# Mutating a minibinder against the Sm-like protein LSm5

A methionine projects from a strand of U6 snRNA-associated Sm-like protein LSm5, and its neighbours offer their backbone for hydrogen bonding. A 90-residue minibinder was modelled against this site, and a script mutated it in rounds, each compared with the best design so far, called the reference. Nothing was measured: all structures and effects on binding were computed.

Target sequence: MSEQTETTTTVLPLEIIDKCIGSQIHVIMSSQDKEFVGKLVGFDDFVNMVLEDVTEYASNGEKVTTRSKMLLNGNHIAMLVPGGAGPQ

Starting binder: SFPHDYIIFIGNKNLLKDHKRILKSLAKEIPEEEVSKSEFLKIVEIIGKKKNYDEKSVKLFKRIFERLNIKKISKKYLKELIEQVDKRLQ

A model of the two together, with the target as the first chain:
Amino acid sequence: MSEQTETTTTVLPLEIIDKCIGSQIHVIMSSQDKEFVGKLVGFDDFVNMVLEDVTEYASNGEKVTTRSKMLLNGNHIAMLVPGGAGPQ
Amino acid sequence: SFPHDYIIFIGNKNLLKDHKRILKSLAKEIPEEEVSKSEFLKIVEIIGKKKNYDEKSVKLFKRIFERLNIKKISKKYLKELIEQVDKRLQ
């Protein structure tokens, strides 16, 4: 529910993403066949995201690497799965 | 705390339009009752070829649904996804 806006008929993706801050999120990139699973630290209006404790996967599901922190460019994100565990 | 079947479609306007086009085709082709995820993915492949959709777009779309922890997919669920995408395109 919006606190500052009395917009009762609009469902904004940014409101849903905000609820994911501090939680695990699975990010699927629109190009380069990459996926990431990590803790969402924050994001901006363009859905540029900072993740922590990140595991990178190739599109075939293989774990590629890990990083303690990274910035993802919103222009290259295709989909988010809140709480998603990633490739199995 | 979020269910595994919840998807947020991001991306630029062109990508959202591609996803919407595929979702609408699927919503028309899927029976009223639910289908299994494996059957759903076969339908995606068939529709992608039948409609001559871009192979990369079809593969990305299939991968998105492969990642979900859901067992069955309904026409209603697809329509909800279309509504989400439409709000992004406004």

In the starting model, the binder's loop residues Ile8, Ile10 and Gly11 made backbone hydrogen bonds with target Leu80, Ala78 and Ile77, respectively. From binder helix 3, Ile64 rested against that methionine, target Met79, while Arg63 and Arg67 met an acidic patch. Helix 4 reached target Val11 and Pro13.

## Round 1: I10D and R88F

With I10D in the binder's loop and R88F in helix 4, predicted affinity fell sharply. Binder Ile10 had nestled against target Val47, Ile77 and Leu80, and binder Arg88 against target Pro13. The mutant could not be placed reliably. Burying a carboxylate among hydrocarbon side chains was probably costly, although R88F may have contributed.

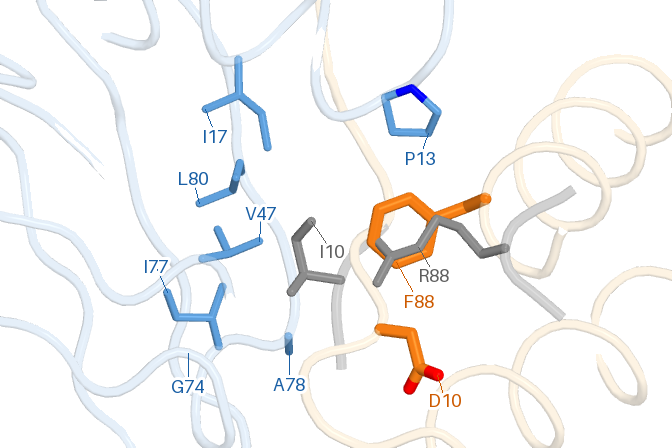
I10D and R88F near target Pro13, Val47, Ile77 and Leu80, with old side chains gray, new ones orange and target residues blue. In every panel, a dashed line is a polar contact in that particular model; the text goes by what most predictions agree on, which may be fewer bonds.

## Round 2: I10F and R67I

The pair I10F and R67I was predicted to destabilize the complex severely, and no trustworthy arrangement emerged. Binder Arg67 had lain against target His26, Ile28 and Pro87, formed a salt bridge with Glu35 and hydrogen-bonded to the Ser59 backbone. An isoleucine side chain cannot supply those polar interactions, and phenylalanine may have crowded the space around binder position 10.

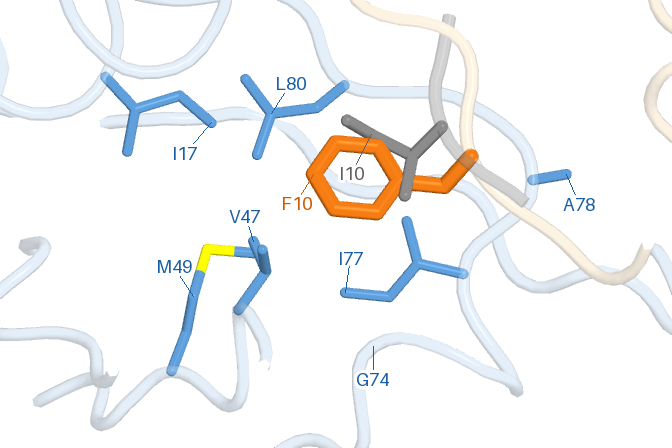
I10F beside target Val47, Met49, Ile77 and Leu80.

## Round 3: I64L and R88W

Computed binding held about level with I64L and R88W, so neither was kept. Binder Leu64 met target Ile28 and Met79, as isoleucine had. Binder Trp88 reached beyond target Pro13 to Leu14, Ile17 and Val47, yet this wider hydrophobic contact brought the pair no net benefit.

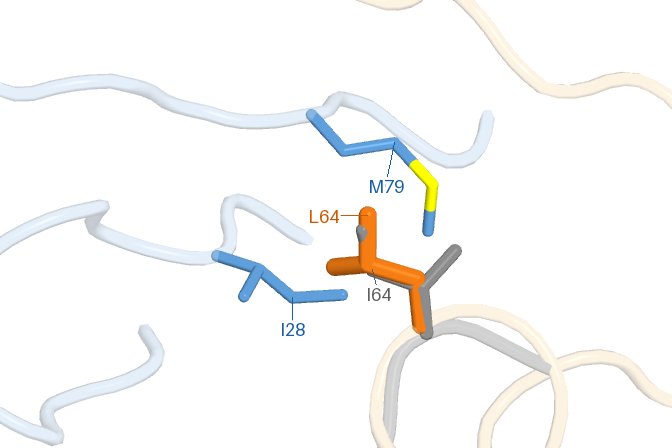
I64L beside target Ile28 and Met79.

## Round 4: I10V and I64K

Together, I10V and I64K were expected to reduce affinity greatly. The binder's position became uncertain, leaving only the old contacts to reason from. Valine shortened the side chain facing target Val47, Ile77 and Leu80, while lysine brought a charge to the position facing the nonpolar Ile28 and Met79. Either could have done harm.

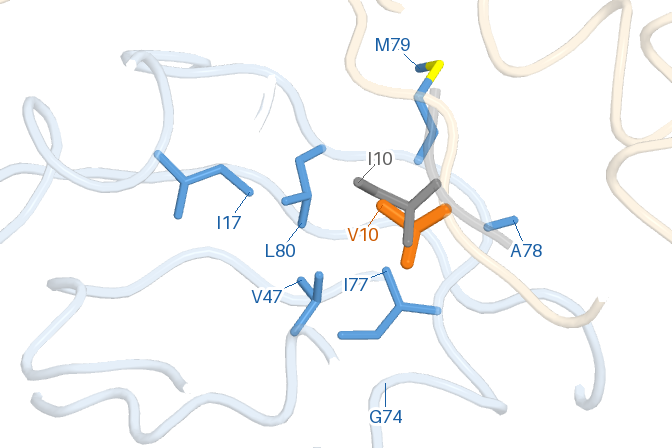
I10V near target Val47, Ile77 and Leu80.

## Round 5: F2P and Q84N

Predicted affinity rose with F2P and Q84N, and this design became the reference. In the binder's loop, Phe2 had touched target Lys19, Cys20 and Pro82; proline retained only Cys20. In helix 4, Asn84 grazed target Pro13, where glutamine had made no lasting contact. Nearby, binder Lys87 gained a hydrogen bond to the target's Val11 backbone and contact with Pro13. Better seating of helix 4 may explain the gain, though neither mutation was tested alone.

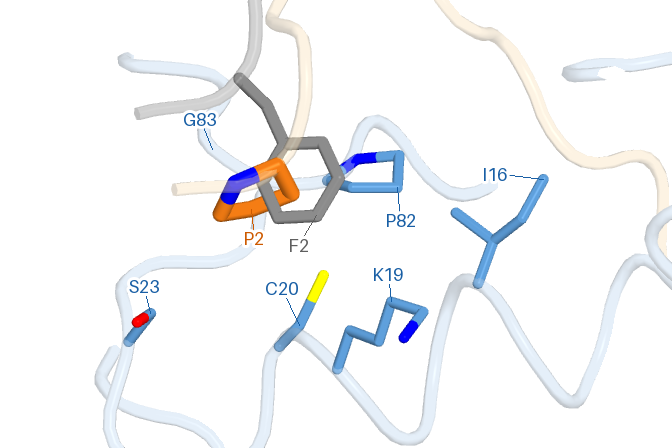
F2P near target Lys19, Cys20 and Pro82.

## Round 6: I7P and I46K

The mutations I7P and I46K were predicted to stabilize the complex, and both were carried forward. Binder Pro7 preserved isoleucine's contact with target Met79, while position 46 in helix 2 stayed off the interface. Binder Tyr6 lost target Ile16, and binder Phe9 and Phe61 lost target Met79, so the contacts do not explain the gain. Proline restricts backbone motion and may have helped hold the loop in its bound shape.

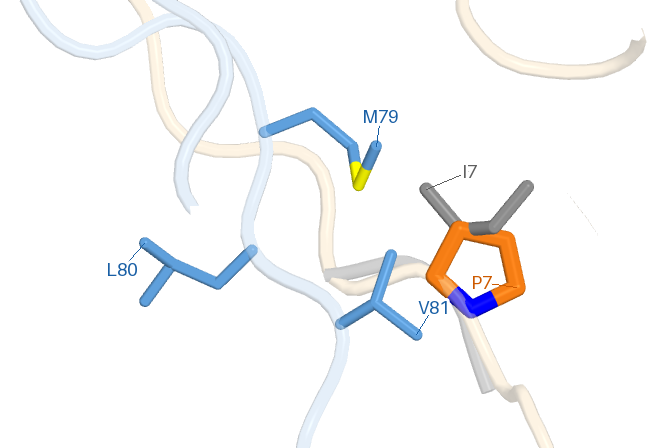
I7P beside target Met79, Leu80 and Val81.

## Round 7: I8M and R63N

Computed binding went down steeply with I8M and R63N. Like isoleucine, binder Met8 touched target Pro13, Ile16, Ile17 and Pro82 and bonded to the Leu80 backbone. Binder Asn63, however, gave up arginine's salt bridges with target Asp33 and Glu35, and binder Arg67 lost its packing against target His26 and Glu35. The short, neutral asparagine seemed the likelier cause.

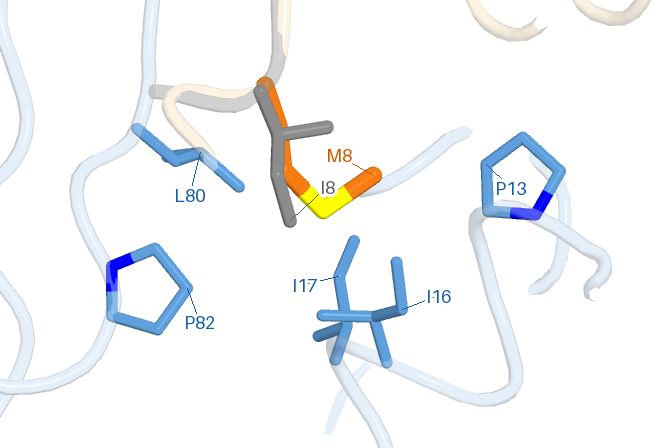
I8M among target Pro13, Ile16, Ile17 and Pro82.

## Round 8: I10V and G11V

The adjacent mutations I10V and G11V brought a large fall in predicted affinity. The binder shifted: its Val11 took over target Val47 and Ile77, while its Val10 merely brushed target Ala78. The backbone hydrogen bonds of both positions disappeared. A side chain in place of glycine may have pushed the loop out of register.

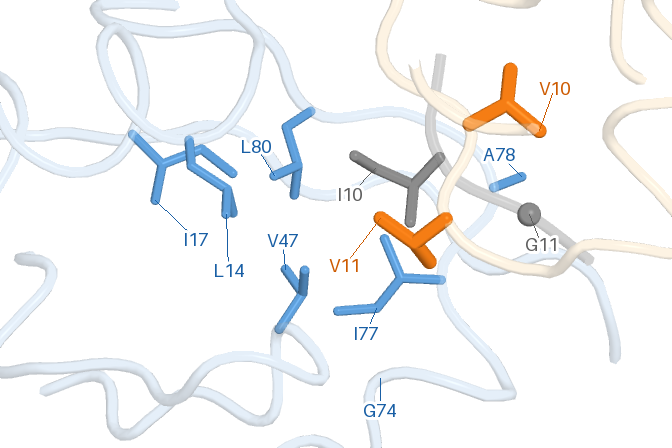
I10V and G11V near target Val47, Ile77 and Ala78.

## Round 9: S1Q and R63N

Combining S1Q with R63N was expected to reduce affinity markedly. The binder's first residue had no stable target contact before or after. Binder Asn63 again lacked the salt bridges and only skimmed target Gln32. A similar loss with a different partner mutation strengthened the inference that Arg63 mattered.

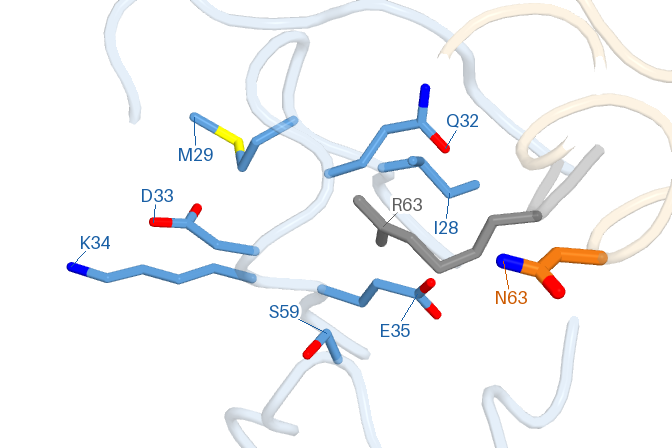
R63N near target Gln32, Asp33, Glu35 and Ser59.

## Round 10: I10F and I64W

With I10F and I64W, computed binding went far down, and the model found no dependable placement. Both isoleucines had occupied hydrophobic sites, beside target Ile77 and Met79 respectively. The replacements were also hydrophobic, so their bulk or shape was the more plausible problem.

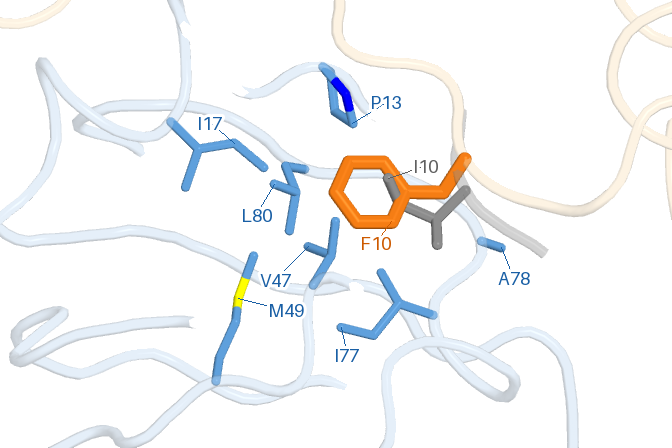
I10F near target Ile17, Val47, Ile77 and Leu80.

## Round 11: I8V and I10L

Predicted affinity fell with I8V and I10L. Binder Val8 retained isoleucine's partners and added packing against target Leu80. Binder Leu10 kept its backbone bond to target Ala78 but traded Leu80 for Ile17. Leucine branches farther from the backbone than isoleucine, which may have altered the loop's fit.

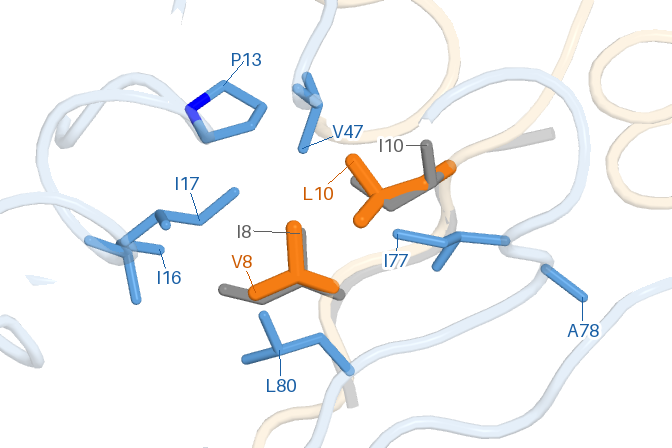
I8V and I10L near target Ile16, Ile17, Val47 and Leu80.

## Round 12: I10L and R63F

Introducing I10L with R63F was predicted to destabilize the complex greatly. Binder Leu10 lost target Val47, and binder Gly11 lost its bond to target Ile77. Binder Phe63 leaned on target Ile28, but this nonpolar contact apparently could not replace the salt bridges to Asp33 and Glu35.

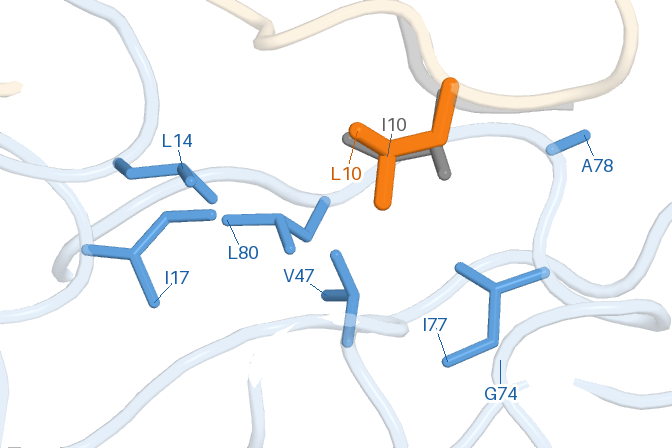
I10L beside target Val47, Ile77, Ala78 and Leu80.

## Round 13: I10L and P31K

Computed binding went down with I10L and P31K. Binder Leu10 held on to target Ile77 and Ala78 but let go of Val47 and Leu80. Position 31, in a binder loop, made no persistent target contact in either form. That pointed toward leucine, although removing a proline could have affected the binder's fold.

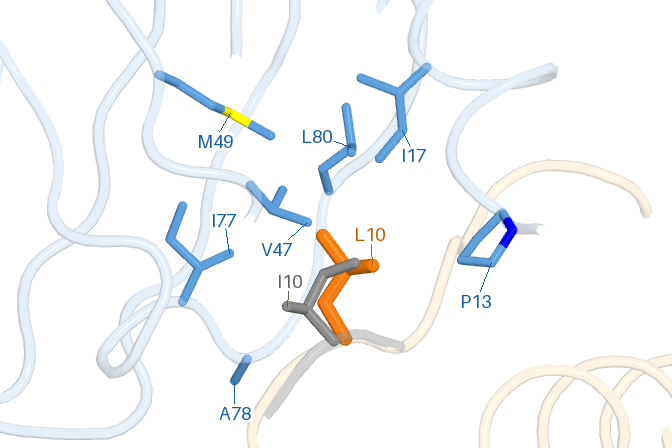
I10L near target Ile17, Val47, Ile77 and Leu80.

## Round 14: D18K and I64M

The pair D18K and I64M was expected to enhance affinity and gave the new reference. Binder Met64 touched target Ile28 and Met79, just as isoleucine had, and position 18 in helix 1 remained off the interface. The contacts therefore leave the gain unexplained. Flexible methionine may have fitted better, or the charge reversal may have helped indirectly.

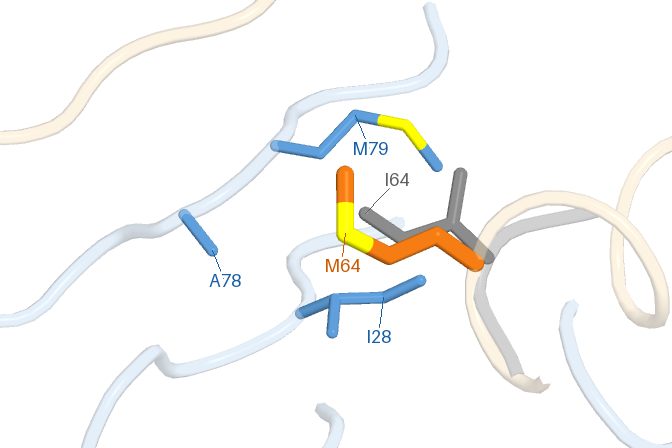
I64M beside target Ile28, Ala78 and Met79.

## Round 15: G11L and M64V

Predicted affinity fell a long way with G11L and M64V. Binder Val64 still reached target Ile28 and Met79. Binder Leu11, however, took up the contacts typical of position 10: target Val47, Ile77, Leu80 and the Ala78 backbone. The binder moved, as in round 8, again suggesting that glycine kept the loop in register.

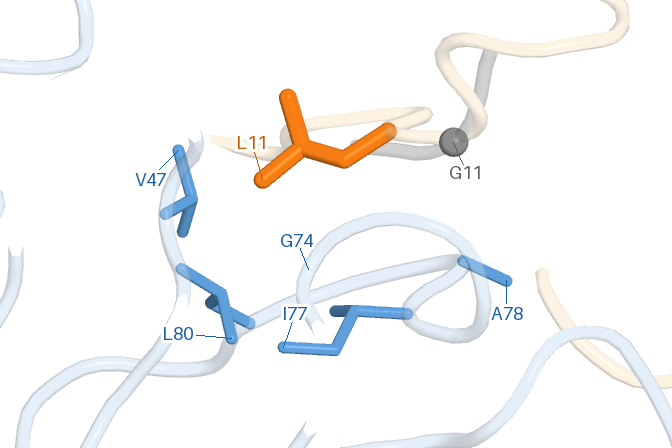
G11L near target Val47, Ile77, Ala78 and Leu80.

## Round 16: I10T and K87A

With I10T and K87A, computed binding was essentially unchanged, and the reference stood. Binder Thr10 kept target Ile77 and the Ala78 bond but lost Val47 and Leu80. Binder Ala87 kept target Pro13 but lost Leu12 and the Val11 bond. These losses do not explain the level outcome. Threonine branches at the beta carbon, like isoleucine, and may have preserved the loop's shape. Valine shares that branching but was tried only alongside other potentially disruptive mutations.

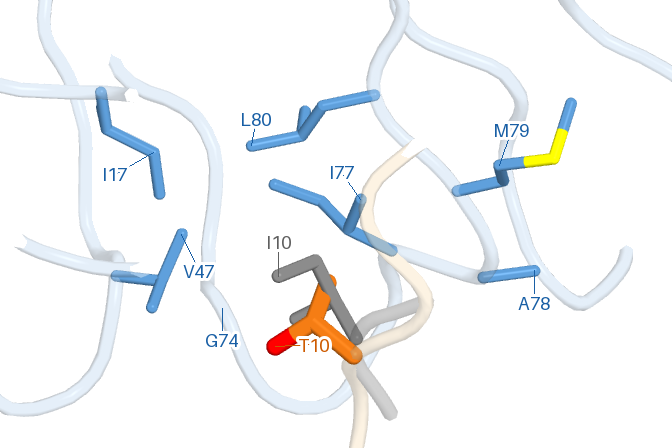
I10T beside target Val47, Ile77, Ala78 and Leu80.

## The resulting design

The best design came from round 14 and carried F2P, I7P, D18K, I46K, I64M and Q84N. Its predicted affinity was far above that of the start, and its interface was modelled with confidence.

Final binder: SPPHDYPIFIGNKNLLKKHKRILKSLAKEIPEEEVSKSEFLKIVEKIGKKKNYDEKSVKLFKRMFERLNIKKISKKYLKELIENVDKRLQ

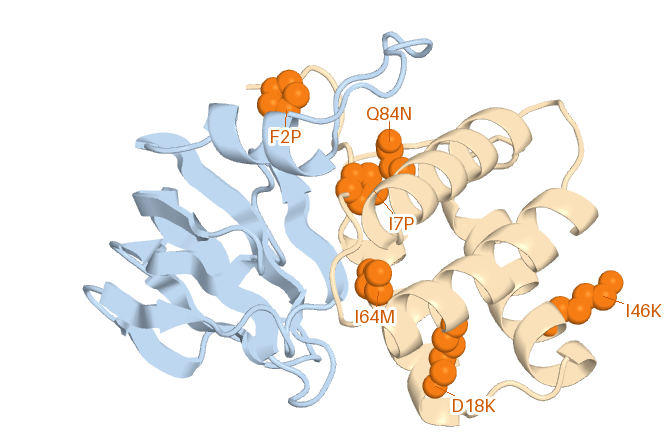
The whole final complex, with the target pale blue, the binder pale orange and side chains that differ from the start as orange spheres.

## What LSm5 wants from a binder

The predictions favored a loop hydrogen-bonded to the backbone of target Ile77, Ala78 and Leu80, with isoleucine at binder positions 8 and 10 and glycine at 11. Threonine appeared tolerable at 10. Designs with aspartate, phenylalanine, leucine or valine there, or with valine or leucine at 11, were disfavored.

On binder helix 3, the predictions favored arginines at 63 and 67, facing the acidic patch of target Asp33 and Glu35. Between them, position 64 suited a medium-sized hydrophobic residue such as methionine against target Ile28 and Met79. Designs lacking either arginine, or carrying lysine, tryptophan or valine at 64, fared poorly. Binder positions 2 and 7 accepted proline, and 87 and 88 seemed less demanding. Because mutations always came in pairs, each of these preferences remains an inference.